Engineer: The target is a response regulatory domain-containing protein from Niabella: MKKDVLIIEDDNDTGYLVAYVLKGAHYEVRRGASASDLEFELSAKLPDVILLDIMLPDGNGIDLCRKIKKSKLTSHIPVIIMSAHQSGNLEAARADGFINKTFRIMEVIASVKRVC
The starting design is an 80-residue minibinder: MSASDRLIIRLEGGGTAEVIDFDDRPAIVPDDDAEGPIRIAVDEDGNAVLIVANQEELERFSVASVVAAVKARRAARRAQ

Co-folded model of the target and the binder:
């Protein structure tokens, strides 16, 4: 059975590209563009991995990752933070992985594989 | 009325591809950029069509560089 990856990214081009390459690597993919989309998708079905952008229109991915890790229902789900910058409070988020958008796409796939 | 421009990826080498069909035409948009493993065109609806030999070649590029190239191509098309 294919692993389910939830991508939360507000840039449509980025979201589509990442979803496309993960589908080519044989993952099931769902997409959202906001913190509220994240909440909706988690309530519908728990994914096997979350790729979560830091900068969202209605929230901060670091804070959202921390919230995910504090909840008994979702704390088991690996979270990979995506960022256009290297800086940030990644240790405070307690994320399972990190993708800089300047890394090669193959590194995105490798990061997902490492936590699934 | 479309709410957003789309990105569509087409593989040249016989892998899986999304083909855009405009009024019974395959959406193989002419590429007038410099030759390389990735070419980007913009169709009549504003969708960016990224043409790459296969997914392995696409995976060698960064997310940021592909997205930046897509956005630059759209901007150039709109300036015309």
């Amino acid at each position: 059975m294919k692993k389910d990856v939830l991508i939360i990214e507000d840039d449509n081009d980025t979201g589509y590209l990442v979803a496309y390459v993960l589908k080519g690597a044989h993952y099931e993919v769902r997409r959202g563009a906001s913190a509220s989309d994240l909440e909706f998708e988690l309530s519908a079905k728990l994914p096997d991995v979350i790729l979560l952008d830091i900068m969202l229109p209605d929230g901060n991915g670091i804070d959202l990752c921390r919230k995910i890790k504090k909840s008994k229902l979702t704390s088991h789900i690996p979270v990979i933070i995506m960022s256009a910058h290297q800086s940030g409070n990644l240790e405070a988020a307690r994320a399972d992985g990190f993708i800089n958008k300047t890394f090669r796409i193959m590194e995105v796939i490798a990061s997902v594989k490492r936590v699934c | 009325m479309s709410a957003s421009d789309r990105l569509i990826i087409r593989l040249e080498g016989g892998g899986t591809a999304e083909v855009i069909d405009f009024d019974d035409r395959p959406a193989i948009v002419p590429d007038d950029d410099a030759e390389g493993p990735i070419r980007i065109a913009v169709d009549e609806d504003g969708n960016a069509v990224l043409i790459v030999a296969n997914q392995e070649e696409l995976e060698r590029f960064s997310v940021a560089s592909v997205v930046a190239a897509v956005k630059a191509r759209r901007a150039a098309r709109r300036a015309q």
What does the site look like?

Analyst: The target offers a largely hydrophobic helical surface made of Y16, L17, V18, Y20 and V21, next to I105, M106 and I109. Its K101 to R104 loop and acidic D11 and D13 lie alongside. The binder meets this with its first strand, two helices and the loop joining them. Every structure and outcome here is a computed prediction, with no laboratory measurement behind it.

Engineer: What happens with L58K, in the binder's first helix?

Analyst: It is predicted to be very harmful. L58 rests against target L17, Y20, V21 and I105, bridging both hydrophobic stretches. With lysine, the binder has no reliable placement, probably because a charge would be buried among nonpolar groups. The starting design remains the incumbent.

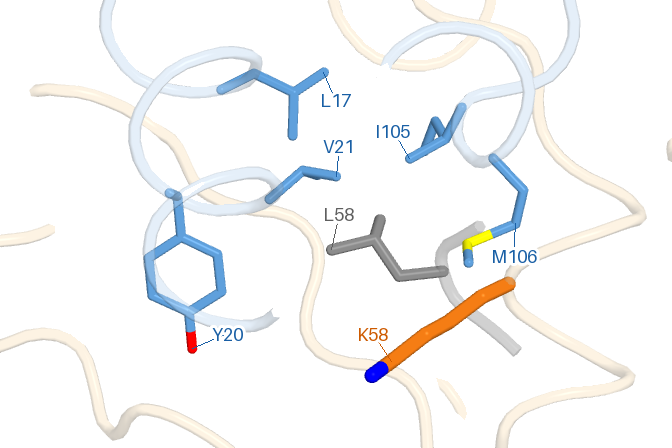
L58K beside target L17, Y20, V21, I105 and M106, with the old side chain gray, the new one orange and target residues blue. Throughout, dashed lines are the polar contacts of just the one model drawn; the discussion ignores those that don't recur across predictions.

Engineer: And S4G+L7E, near the N-terminus?

Analyst: The modelled interaction gets far weaker, and no convincing complex forms. Loop residue S4 has no lasting contact, while L7, on the first strand, lies against target Y16 and L17. Replacing that greasy side chain with an acid is the likelier cause, though glycine's flexibility could contribute.

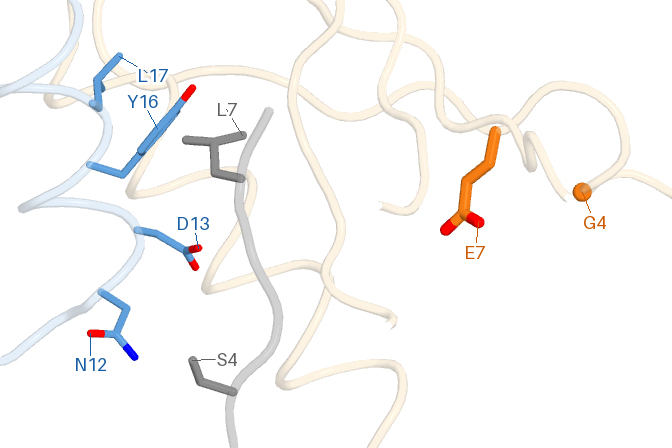
S4G+L7E laid onto the earlier pose, near target N12, D13, Y16 and L17.

Engineer: What about V29P+I51S, in a loop and the third strand?

Analyst: This pair is expected to enhance affinity, and it becomes the incumbent. Neither position touches the target consistently, before or after. Elsewhere, binder S62 gains contact with target F103, and binder V63 with target L17. The scaffold may settle differently, but neither substitution can be credited individually.

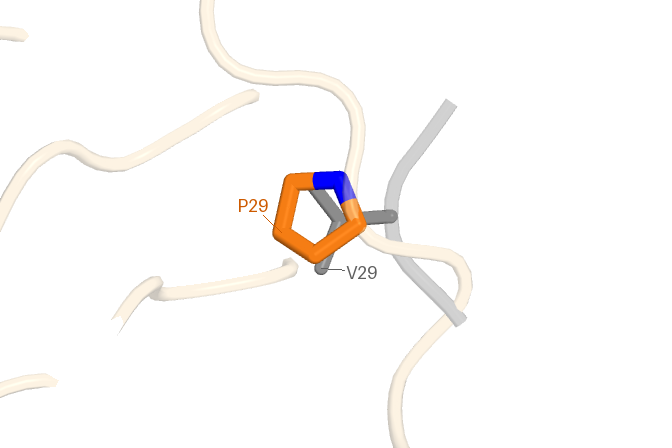
V29P, with no target residue close enough to draw.

Engineer: How does V63I fare in the second helix?

Analyst: It is predicted to be harmless, with no gain, so the incumbent keeps valine. Both residues nestle against target L17, V18 and K101 and make a backbone hydrogen bond to K101. Binder E59 stops packing against target I105, at no evident cost. There seems to be room for one more carbon on this branched side chain.

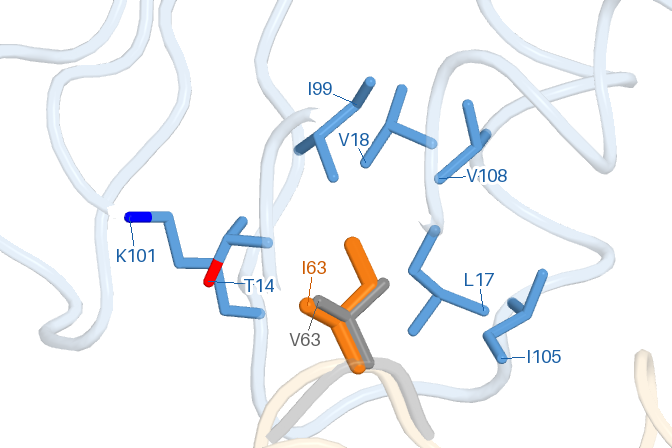
V63I among target T14, L17, V18, K101 and I105.

Engineer: What does L58M+F61L do?

Analyst: Expected affinity falls sharply, and the pair is dropped. No dependable binding arrangement remains to show L58's hydrophobic contacts or the backbone hydrogen bond from F61, in the connecting loop, to target I105. Flexible methionine may fit less well than branched leucine, or leucine at 61 may disturb the loop. This mutant cannot separate the two.

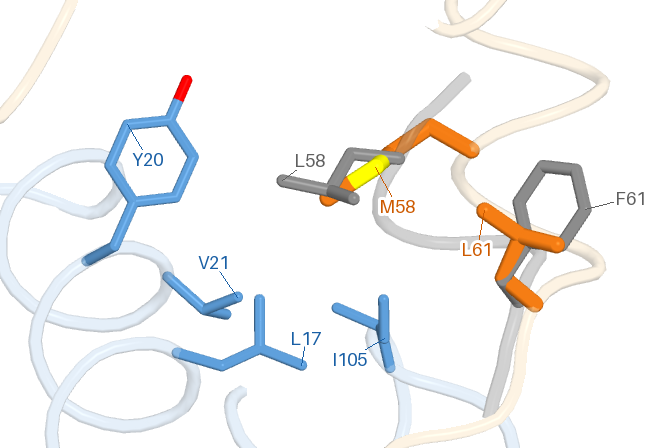
L58M+F61L with target L17, Y20, V21 and I105.

Engineer: And I9V+F61K?

Analyst: The modelled interaction is much weaker than the incumbent's. On the first strand, I9 packs against target Y16 and Y20 and hydrogen-bonds to Y16 through its backbone. The shorter valine keeps only Y20, while K61 preserves the backbone bond to target I105.

Binder Q55 and L58 also lose some of their hold around target V21, and new contacts from binder R6 and Q55 to the tyrosines don't compensate. Reduced reach at position 9 is plausible, but the lysine may share the blame.

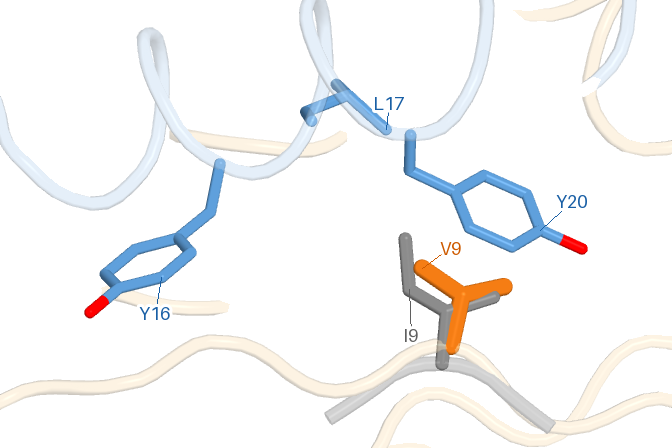
I9V next to target Y16, L17 and Y20.

Engineer: What comes of L7K+I20L?

Analyst: That mutant is expected to reduce affinity greatly. In the incumbent, L7 touches target D13 and Y16, whereas lysine only grazes Y20. Binder I9 loses target Y16, and binder L58 loses target V21. Loop position 20 makes no regular contact either way, so I suspect the lysine. Even with an aspartate nearby, a positive charge doesn't appear to replace leucine's packing.

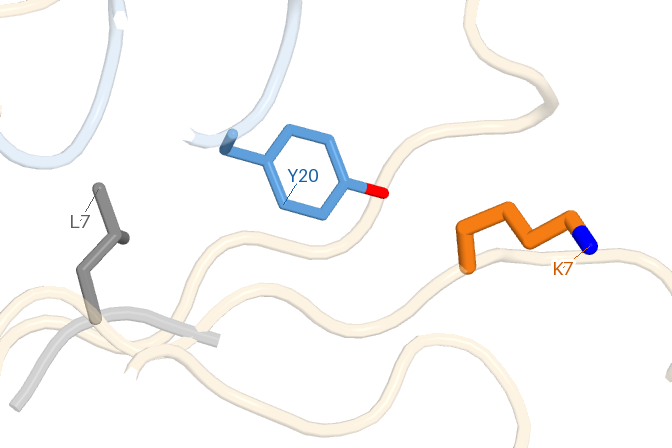
L7K near target Y20, with the old binder laid onto the new pose.

Engineer: What about A53I, in the loop before the first helix?

Analyst: It is predicted to be harmful, though less drastically, and alanine stays. Neither residue engages the target. Binder S62 parts from target F103 and binder V63 from target L17. The added bulk might shift the binder's own packing, but the contacts give no direct explanation.

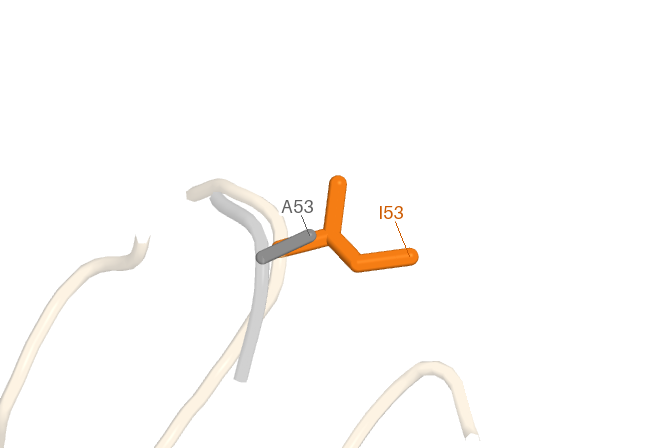
A53I, with no target residue within drawing distance.

Engineer: And D45N, in another loop?

Analyst: The modelled interaction is essentially unchanged, so the incumbent stands. Both aspartate and asparagine stay clear of the target, which is presumably why removing the charge matters little.

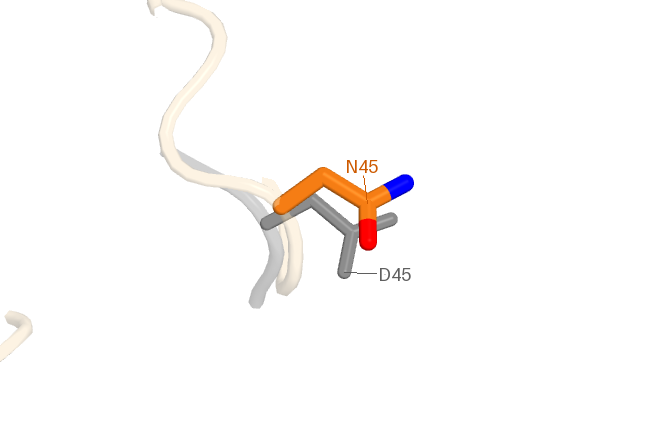
D45N, with no target residue near enough to show.

Engineer: How does F22S+F61N turn out?

Analyst: Together they are predicted to be harmless, though not helpful enough to keep. Loop position 22 has no persistent contact in either form, and N61 retains the backbone bond to target I105. Binder Q55 and S62 lose their packing on target G24 and F103, respectively. So an aromatic ring at 61 appears dispensable, at least alongside F22S.

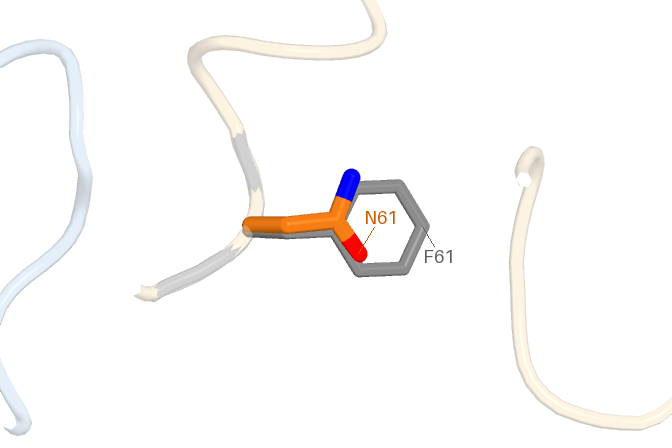
F61N, with no target residue close enough to appear.

Engineer: What is the effect of Q55P, in the first helix?

Analyst: A large drop in affinity is expected. Q55 hydrogen-bonds to the backbone of target V21 and leans on V21 and G24. Proline does none of this, having no hydrogen-bond donor, and it may also distort the helix. Binder I9 loses target Y16 and binder L58 loses target V21, although binder L7 picks up target L17. Glutamine stays.

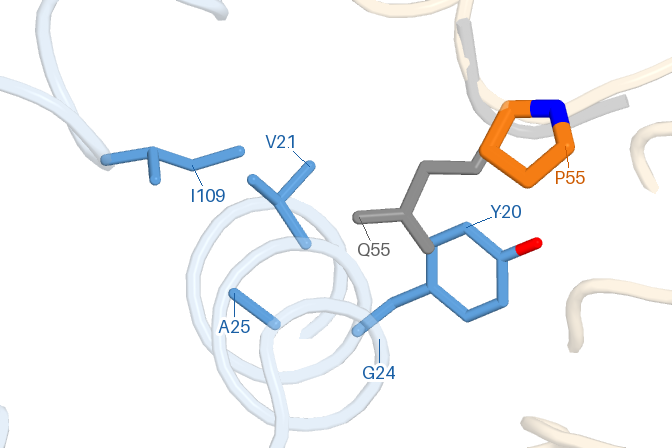
Q55P facing target Y20, V21, G24, A25 and I109.

Engineer: And F61L+V70L?

Analyst: This pair is predicted to be strongly harmful. L61 keeps the backbone bond to target I105, while position 70, in the second helix, loses its faint contact with target D13. Binder L7 and V63 gain hydrophobic contacts, but Q55 loses its bond to target V21 and its contact with G24, and L58 leaves target L17.

Both mutants containing F61L fare badly, yet each has a second substitution. Keeping that backbone bond evidently isn't enough on its own.

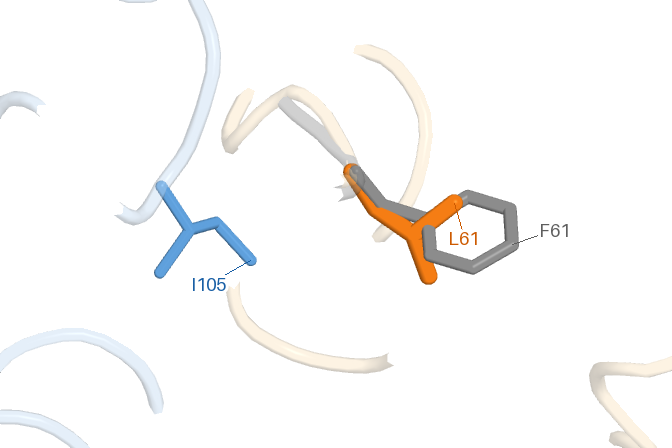
F61L alongside target I105.

Engineer: What about V63E+K71H, both in the second helix?

Analyst: The modelled interaction weakens severely, leaving no trustworthy docking arrangement. V63E puts a carboxylate where valine meets target L17 and V18. K71H swaps the lysine that forms salt bridges with target D11 and D13 for a shorter, mostly neutral residue. Either could account for the result, and neither is retained.

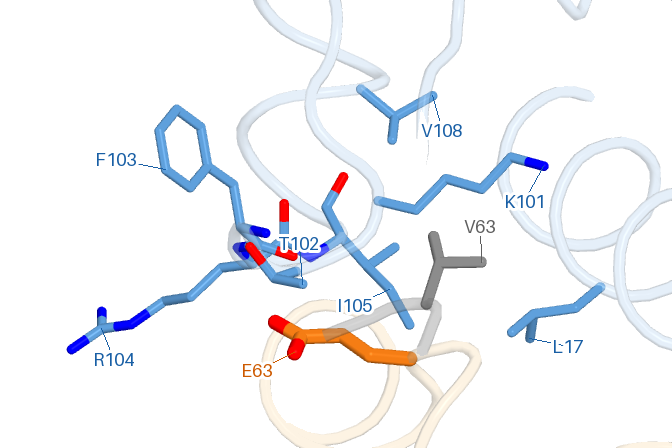
V63E laid onto the earlier pose, near target L17, K101, F103, I105 and V108.

Engineer: How about L7E+E59D?

Analyst: Affinity is expected to be far lower than the incumbent's. E7 gives up leucine's contacts with target D13 and Y16, and binder I9 loses both tyrosines. In the first helix, E59 makes backbone hydrogen bonds to target I105 and M106 and packs against those two and I109. Aspartate, one carbon shorter, keeps only the packing on M106.

Binder L50 moves onto target Y16, without rescuing the design. Both substitutions remove contacts, so I can't apportion the loss.

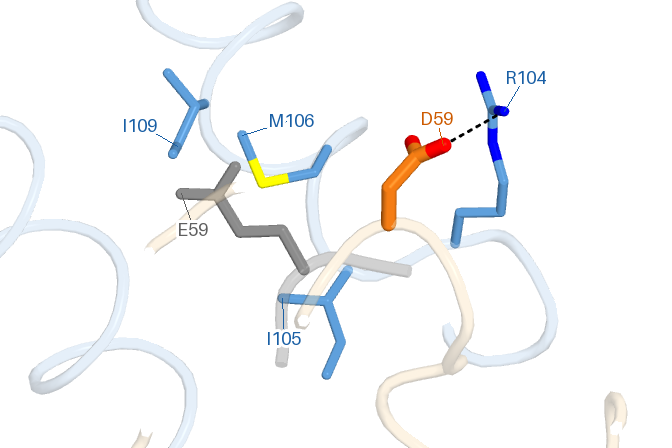
E59D with target R104, I105, M106 and I109.

Engineer: And E57V, also in the first helix?

Analyst: It is predicted to be helpful, and this mutant takes over as the incumbent. Position 57 has no sustained target contact with either residue, but nearby binder R60 now packs against target M106. The effect seems indirect, perhaps through how the helix sits.

The S62 contact with target F103 and the V63 contact with target L17 disappear, just as with A53I. Those two contacts therefore don't track the outcome.

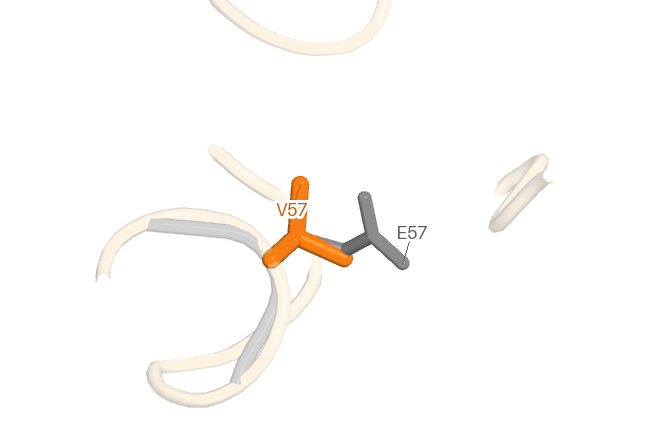
E57V, with no target residue in drawing range.

Engineer: What does L7E+D21E give?

Analyst: A much weaker modelled interaction, so the incumbent is unchanged. Position 7 loses target Y16, and loop position 21 loses a marginal contact with target R104. The binder shifts: I9 leaves both tyrosines, Q55 loses its bond to target V21, and L50 settles on target L17 and Y20. L7E is never tested alone, but every mutant with a charge at 7 does very poorly, suggesting that this position needs to be nonpolar.

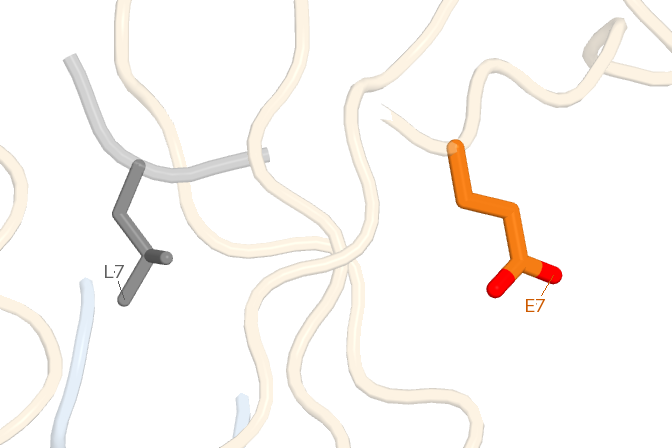
L7E with the old binder laid onto the new pose and no target residue close enough to draw.

Engineer: Which design comes out best overall?

Analyst: The one carrying V29P+I51S+E57V: MSASDRLIIRLEGGGTAEVIDFDDRPAIPPDDDAEGPIRIAVDEDGNAVLSVANQEVLERFSVASVVAAVKARRAARRAQ

Its predicted interaction is far stronger than the starting design's, and its interface is modelled with confidence, although none of the three substituted residues steadily touches the target. Binder L11 also meets target Y20, and the backbones of binder F22 and D24 hydrogen-bond to target R104.

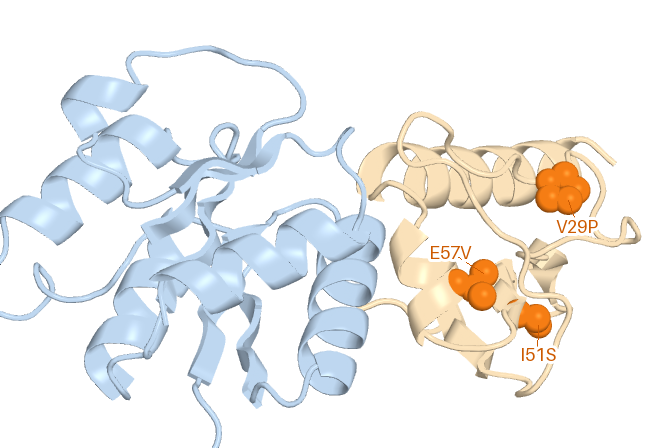
The whole final complex, with the target pale blue, the binder pale orange and side chains that differ from the start as orange spheres.

Engineer: So what does this target want from a binder?

Analyst: The predictions favor nonpolar side chains over target Y16, L17, V18, Y20, V21 and I105. On the binder, that means leucine at 7 and 58, isoleucine at 9, and valine or isoleucine at 63. Polar contacts frame that patch: Q55 bonds to target V21, the backbones of 59 and 61 to target I105 and M106, and those of 63 and 64 to target K101. K71 and R74 supply positive charge at the target's D11 and D13 edge.

The clearest things to avoid are lysine at 58, proline at 55 and, less severely, isoleucine at 53. Paired substitutions also argue against charges at 7 or 63, shorter side chains at 9 or 59, and leucine or lysine at 61, where asparagine is tolerated. The predicted gains come from keeping the contacting side chains and adjusting the scaffold behind them.